# Minibinder mutations against a Kitasatospora indigofera recombinase domain

The binder covered a mostly helical surface, where a hydrophobic patch of leucine, valine and tryptophan lay among polar and charged side chains. The target was a resolvase/invertase-type recombinase catalytic domain-containing protein from Kitasatospora indigofera, possibly one domain of it. Nothing here was made or tested; all structures and binding effects were predicted.

Target sequence: MLQEPPHLPVGRVSVALYVVTNDPTLAEALAEHCRRYAEAREWDVAVCAEDQLPEQPLDQRTGWNSVTAALSGGSASGIVTWTRSMVAATGDSWDQLAALVADRGAFLAAAALDTPDGRTHLAQ

Starting 92-residue binder: SRRLTPRQRERAKRELARELEAAGVDISYRSFKFIFDLAVQLLEARGGEGAEAAAEAARAERSARLKLQLLGLDEARRRRIFERVREEVRRD

This is the structural model for those sequences.
Amino acid sequence: MLQEPPHLPVGRVSVALYVVTNDPTLAEALAEHCRRYAEAREWDVAVCAEDQLPEQPLDQRTGWNSVTAALSGGSASGIVTWTRSMVAATGDSWDQLAALVADRGAFLAAAALDTPDGRTHLAQ
Amino acid sequence: SRRLTPRQRERAKRELARELEAAGVDISYRSFKFIFDLAVQLLEARGGEGAEAAAEAARAERSARLKLQLLGLDEARRRRIFERVREEVRRD
Repeated sequence: MLQEPPHLPVGRVSVALYVVTNDPTLAEALAEHCRRYAEAREWDVAVCAEDQLPEQPLDQRTGWNSVTAALSGGSASGIVTWTRSMVAATGDSWDQLAALVADRGAFLAAAALDTPDGRTHLAQ
Repeated sequence: SRRLTPRQRERAKRELARELEAAGVDISYRSFKFIFDLAVQLLEARGGEGAEAAAEAARAERSARLKLQLLGLDEARRRRIFERVREEVRRD
């Protein structure tokens, strides 16, 4: 078993939350679900971003661009979204996107998949 | 035929690797393969004609922009990288 030095700084994981919905009455609730997912894991939230046009390509979404900027700037080392489809649109593979994020030393998570009672959630 | 020959594929692979290295991207072999396959798909689609080929090229380009963004490439490099690969493939 490898032992860590007692003085090695082990920072808390810091994440960017991301949701997209065309229903503005759901955005706060979806973001809150992602925030609770992160808090349960003792992760800090560096950015909480949302977009309102699920059909828009991701690289053109203002909220998504702030999330990727947080990864590039080092303020976040993970992205938490609610469902996979919020990031992996038709034609994109979640596993490929997760692998690319992992190459940068970060991670990509979809909080709805880890909900203890399955995919039961308050909103789509 | 718009398919790349084995020699053209090897040129594309070498140039893509060179461009990613120049951009400072430390990439796994698995992720490099995702980008390389996409580069080939884009180049072959652009060599085709008709609405189906154009639609395929547009889908590949959109996917490429996202994947390069996730690798941390800036916008200028994202715009140029596949054009430089195309130029190298067409060199003769």

Each mutant was built from, and compared with, the parent sequence, meaning the best design up to that point. Mutations always refer to the binder.

## 1. Ile27Ala

With Ile27Ala in place, predicted binding was far weaker than for the parent sequence. Ile27, in a loop, had only grazed target Asp103, yet the mutant had no reliable docked position. So light a contact did not explain the loss; the larger side chain may have supported the loop.

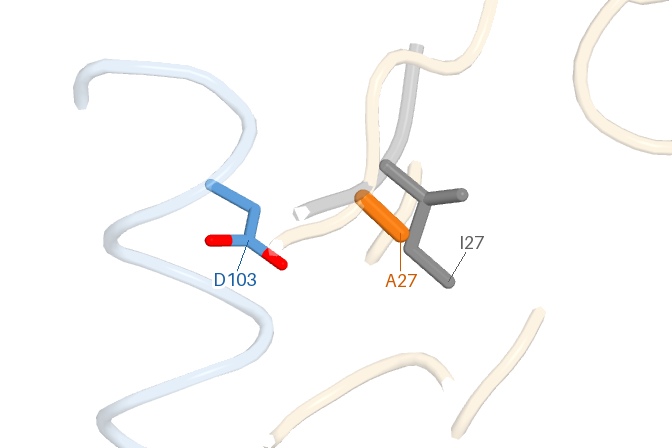
Ile27Ala beside target Asp103, with the old side chain gray, the new one orange and target residues blue. Here and below, any dashes link polar atoms that lie close in one sampled model; the text follows the consensus of the predictions, so the two can differ.

## 2. Gly72Gln

Swapped into the parent sequence, Gly72Gln severely impaired modelled binding. The loop glycine had brushed target Ser72 and Arg104, and the mutant could not be placed with confidence. This turn after helix 3 may have needed glycine's small size or backbone freedom.

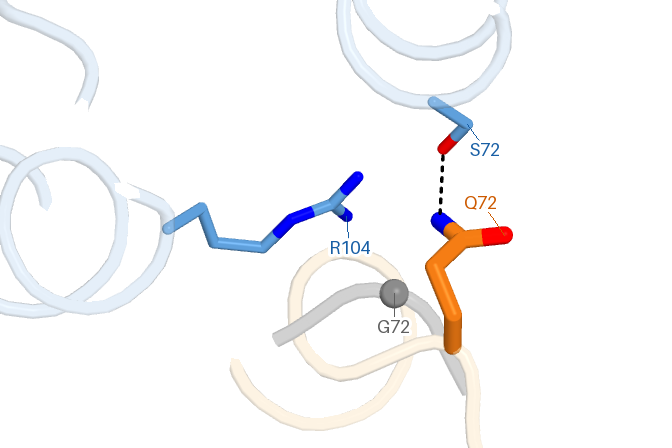
Gly72Gln with target Ser72 and Arg104.

## 3. Leu66Met/Lys67Asn

The Leu66Met/Lys67Asn mutant showed poorer predicted binding. In helix 3, Leu66 had packed against target Leu58, Trp64 and Leu97; methionine exchanged Leu97 for Asp59. Asn67 kept the lysine's contact with target Leu100 but lost Gln96 and the salt bridge to Asp92. The binder shifted, and its Arg30 paired with target Asp92 instead. Neither mutation could be blamed individually.

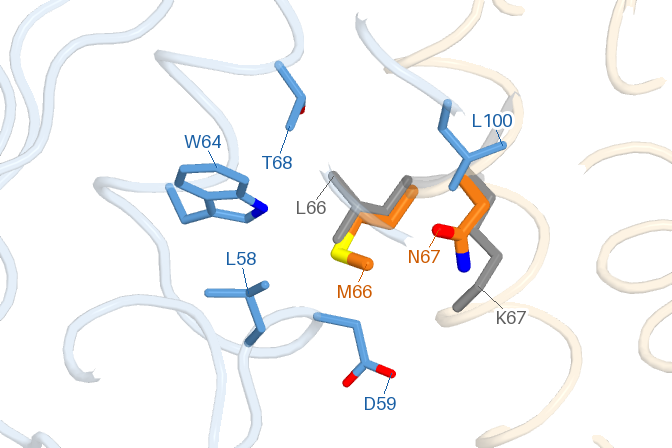
Leu66Met/Lys67Asn with target Leu58, Asp59, Trp64 and Leu100, the old binder overlaid on the new pose.

## 4. Arg62Leu/Ser63Val/Leu70Tyr/Leu71Val

Relative to the parent sequence, Arg62Leu/Ser63Val/Leu70Tyr/Leu71Val was predicted to bind much worse, and no convincing complex emerged. Along helix 3, Arg62 had rested on target Pro57 and Ser63 had hydrogen-bonded to Asp92. Leu70 had packed against target Trp64, Leu97 and Val101, and Leu71 against Leu100. Reshaping both leucines may have spoiled the hydrophobic fit, though no mutation was isolated.

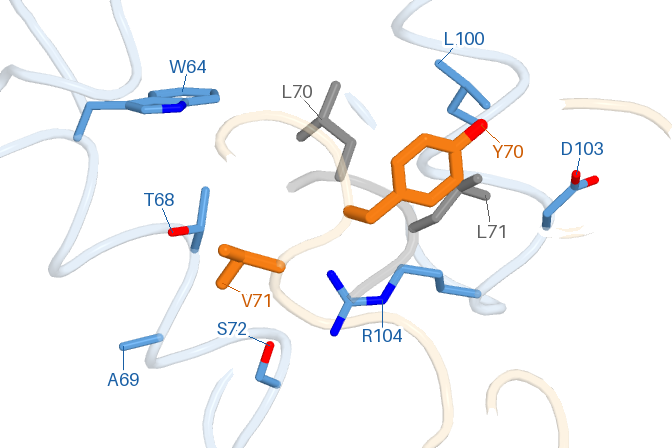
Leu70Tyr/Leu71Val overlaid on the parent's pose, with target Trp64, Leu100 and Arg104.

## 5. Lys67Gly/Leu71Lys

For Lys67Gly/Leu71Lys, the computed outcome was strongly negative, with the binding mode left uncertain. Both original residues had covered target Leu100. Glycine removed one side chain and tends to weaken helices, while lysine put a charge where leucine had been. Either could have been responsible.

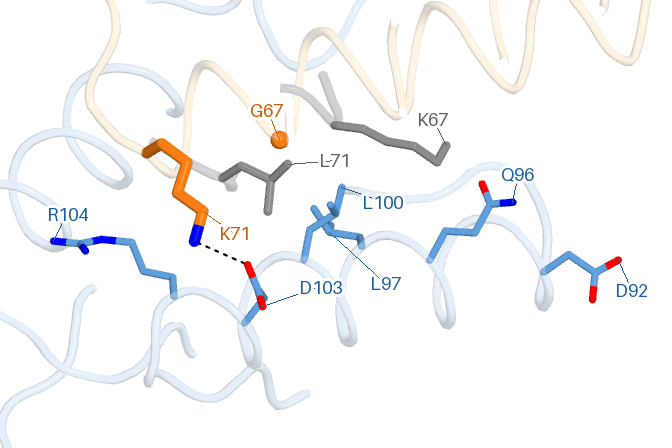
Lys67Gly/Leu71Lys with target Asp92, Gln96 and Leu100.

## 6. Ser31Tyr/Phe34Tyr/Leu70Val/Leu71Arg

Ser31Tyr/Phe34Tyr/Leu70Val/Leu71Arg was a major predicted setback and gave no dependable pose. In helix 2, Ser31 had touched target Leu100 and hydrogen-bonded to Asp103, while Phe34 lay against Gln96. Crowding at position 31 or loss of the two leucines' packing were plausible but inseparable causes.

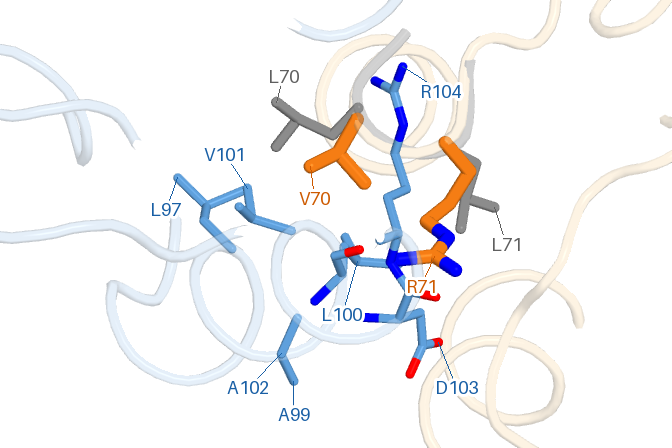
Leu70Val/Leu71Arg overlaid on the parent's pose, with target Leu97, Leu100 and Val101.

## 7. Ser28Tyr

With Ser28Tyr, expected binding fell far below that of the parent sequence. This loop serine had hydrogen-bonded to target Asp103 through both backbone and side chain. The mutant docked unreliably, perhaps because tyrosine held its hydroxyl too far out to preserve that close pairing.

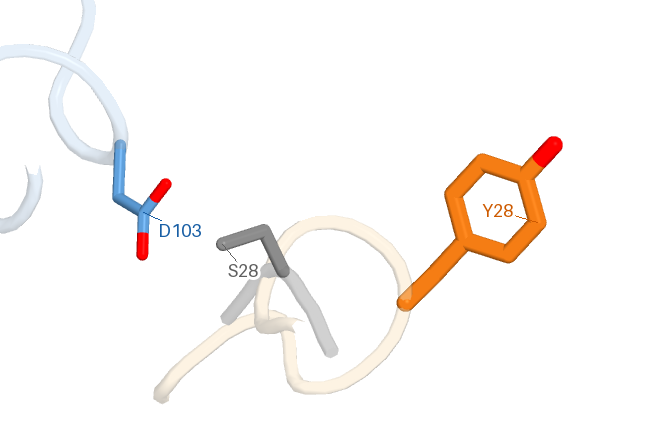
Ser28Tyr overlaid on the parent's pose, with target Asp103.

## 8. Gln69Arg

Introducing Gln69Arg sharply reduced predicted binding and left no trustworthy pose. From helix 3, Gln69 had packed against target Asp59 and Thr68 and hydrogen-bonded to Trp64, Asn65 and Thr68. Its amide can both donate and accept hydrogen bonds, which the longer, donor-only arginine probably could not reproduce.

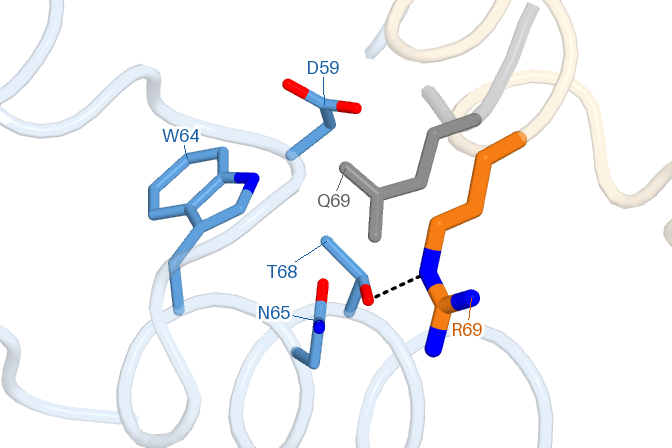
Gln69Arg with target Asp59, Trp64, Asn65 and Thr68.

## 9. Ile27His/Gln69Asn/Leu70Tyr/Gly72Gln

The Ile27His/Gln69Asn/Leu70Tyr/Gly72Gln mutant showed much poorer modelled binding, without a settled position on the target. Asparagine shortened the amide's reach, and tyrosine brought bulk to the hydrophobic patch. However, Gly72Gln had been very damaging alone, so little could be concluded about the other three.

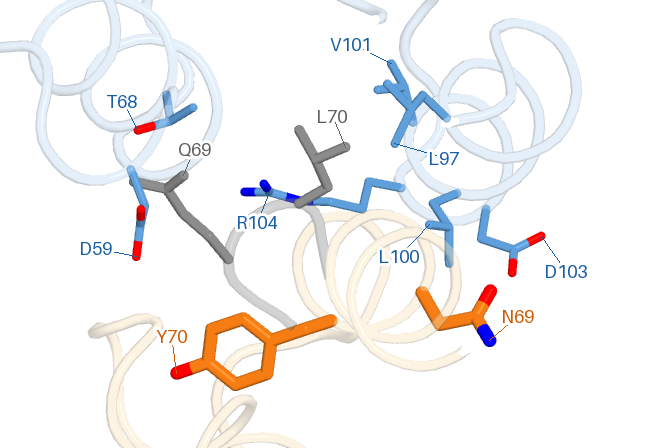
Leu70Tyr/Gln69Asn overlaid on the parent's pose, with target Asp59, Thr68, Leu97 and Val101.

## 10. Arg30Lys/Gln69Thr

Compared with the parent sequence, Arg30Lys/Gln69Thr was expected to bind worse. Lys30, in helix 2, skimmed target Asp95 and Ala99 just as arginine had. Thr69 lost all three of glutamine's hydrogen bonds and only grazed target Thr68 and Arg104. That seemed the likelier cause, although the mutations were not separated.

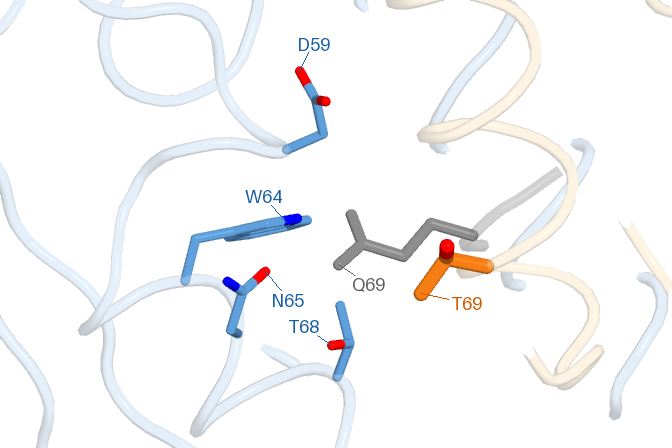
Gln69Thr with target Asp59, Trp64, Asn65 and Thr68.

## 11. Gln69Met

The computed effect of Gln69Met on binding was negative. Methionine resembles glutamine in length, but it made only glancing contacts with target Asn65, Thr68, Ser72 and Arg104, and none of the hydrogen bonds. The site apparently needed the amide as well as the reach.

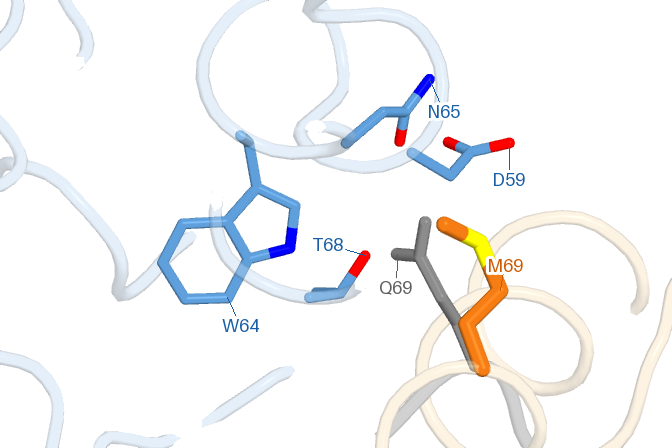
Gln69Met with target Asp59, Trp64, Asn65 and Thr68.

## 12. Phe34Tyr/Ala39Phe

Phe34Tyr/Ala39Phe was a predicted improvement and became the parent sequence. Tyr34 lay against target Gln96 as phenylalanine had, and position 39, also in helix 2, made no lasting target contact before or after. Binder Lys67 gained hydrogen bonds to target Gln96 and the Gly91 backbone, and binder Leu66 reached Asp92, while binder Arg65 lost its packing against Asp59. The benefit may have been indirect and could not be assigned to either mutation.

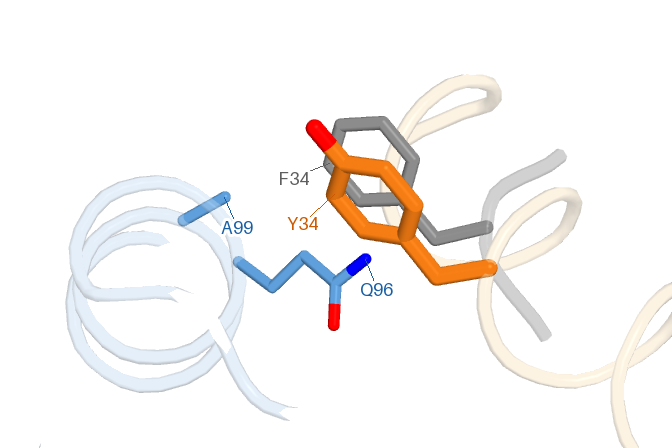
Phe34Tyr with target Gln96 and Ala99.

## 13. Arg62Val

With Arg62Val in place, modelled binding was stronger, and the mutation was carried forward. Valine kept arginine's contact with target Pro57. Binder Arg65 and Gln69 gained packing against target Asp59, although the new contacts with Asp92 and Gly91 were lost. A compact nonpolar side chain probably suited the proline ring better than a long, charged one.

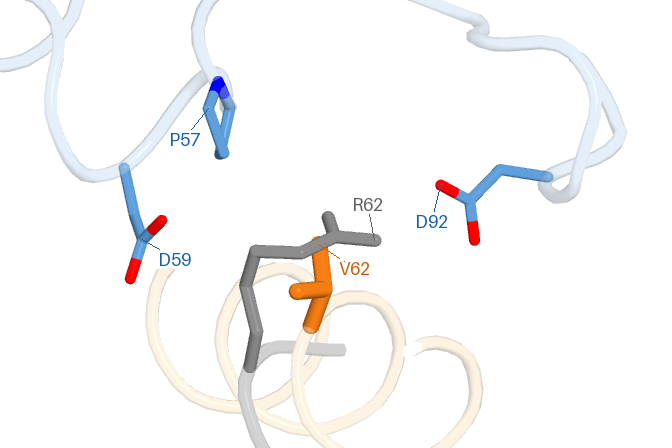
Arg62Val with target Pro57, Asp59 and Asp92.

## 14. Asp26Thr/Leu38Ala/Ala51Pro/Leu66Val

Added to the parent sequence, Asp26Thr/Leu38Ala/Ala51Pro/Leu66Val boosted predicted binding, and all four were retained. Val66 packed against target Leu58 and Asp59, giving up Trp64 and Leu97. Thr26 removed a loop charge that had grazed target Asp103, possibly easing repulsion. Positions 38 and 51, in helices 2 and 3, had no persistent target contacts.

Binder Ile27, Tyr34 and Leu70 gained packing against target Asp103, Ala99 and Leu100, respectively. Binder Ser63, Gln69 and Leu70 lost their contacts with target Asp92, Asp59 and Trp64, respectively. No single mutation could take the credit.

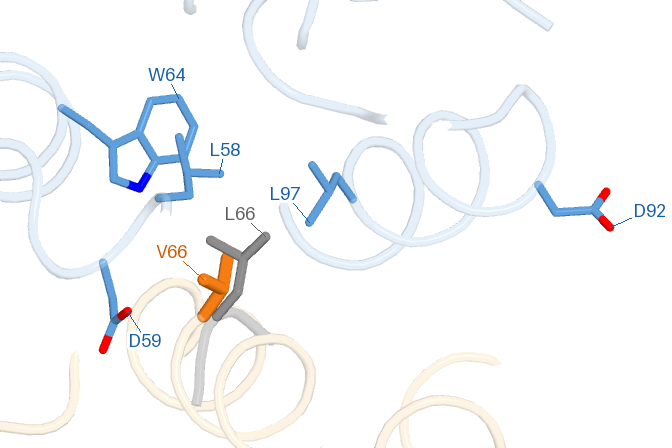
Leu66Val with target Leu58, Asp59, Trp64 and Leu97.

## 15. Val62Arg

The Val62Arg mutant showed far poorer predicted binding. Arginine still touched target Pro57, and binder Ser63 and Lys67 regained a hydrogen bond and a salt bridge to target Asp92. These contacts did not explain the drop, but the reversal confirmed the computed preference for valine.

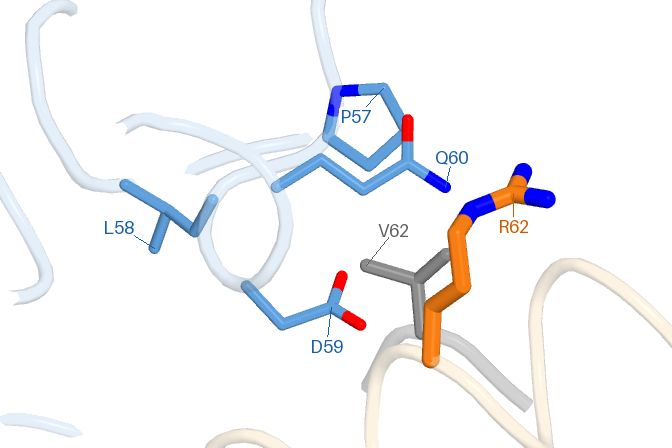
Val62Arg with target Pro57, Leu58, Asp59 and Gln60.

## 16. Leu71Ala

Relative to the parent sequence, Leu71Ala was expected to bind much worse, and its placement was unreliable. Leu71 had packed against target Leu100 and made a backbone hydrogen bond to Arg104. Alanine was probably too small to cover Leu100, consistent with the poor predictions for every mutant that replaced this leucine.

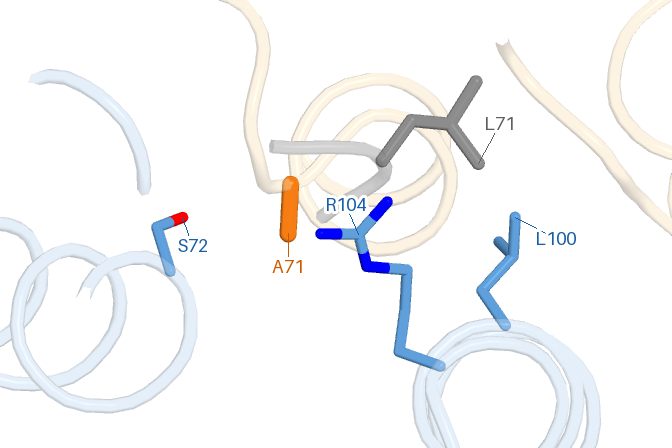
Leu71Ala overlaid on the parent's pose, with target Ser72, Leu100 and Arg104.

## 17. Arg30Asp/Gln69Arg

For Arg30Asp/Gln69Arg, the computed outcome was strongly unfavorable. Asp30 lost a faint contact with target Ala99. Arg69 packed against target Asn65 and Thr68 but, of the three hydrogen bonds, kept only the one to Asn65. Renewed bonds to target Asp92 did not compensate. This agreed with Gln69Arg alone, though Asp30 may have contributed.

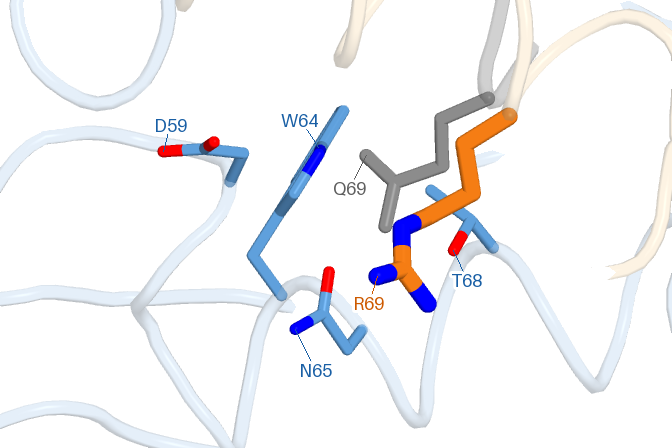
Gln69Arg with target Asp59, Trp64, Asn65 and Thr68.

## 18. Ser28Thr

Ser28Thr was predicted to be a wash, and the parent sequence was kept. Threonine preserved both hydrogen bonds to target Asp103 and added some packing against it. Unlike tyrosine, it holds its hydroxyl near the backbone, which probably explained the tolerance.

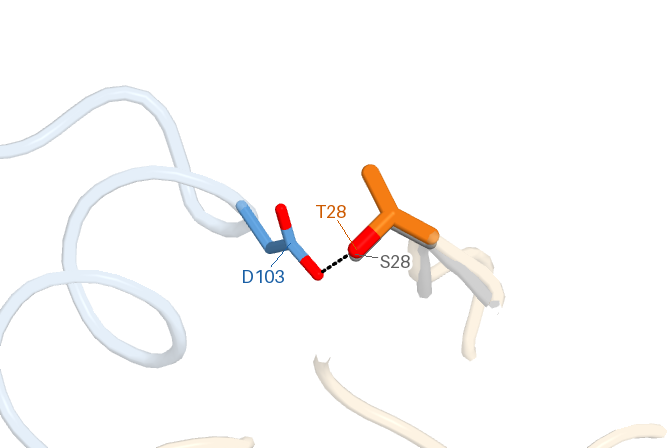
Ser28Thr with target Asp103.

## The best design and what the target wants

The best design was mutant 14, which differed from the start by Asp26Thr/Phe34Tyr/Leu38Ala/Ala39Phe/Ala51Pro/Arg62Val/Leu66Val. Its interface was modelled confidently, and its predicted binding was far better than the starting binder's.

Final sequence: SRRLTPRQRERAKRELARELEAAGVTISYRSFKYIFDAFVQLLEARGGEGPEAAAEAARAEVSARVKLQLLGLDEARRRRIFERVREEVRRD

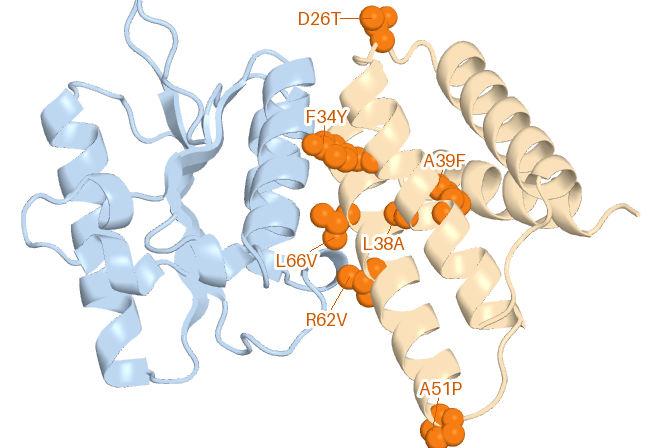
The final complex, with the target pale blue, the binder pale orange and side chains that differ from the start as orange spheres.

The predictions favored hydrophobic cover for target Leu97, Leu100 and Val101, supplied by binder Leu70 and Leu71 with help from Ile35 and Lys67. Beside this, they favored glutamine at binder position 69, bonding to target Trp64, Asn65 and Thr68, and serine or threonine at 28, bonding to target Asp103 together with binder Ser31. At the edges, valine at 62 suited target Pro57. The best design also set Val66 against target Leu58, Arg65 against Asp59 and Tyr34 against Gln96 and Ala99, though none of these was tested alone.

The predictions argued against shrinking binder Ile27 or Leu71, replacing Gln69, and putting tyrosine at 28, arginine at 62 or glutamine in place of Gly72. Extra polar contacts with target Asp92 did not by themselves signal a better design.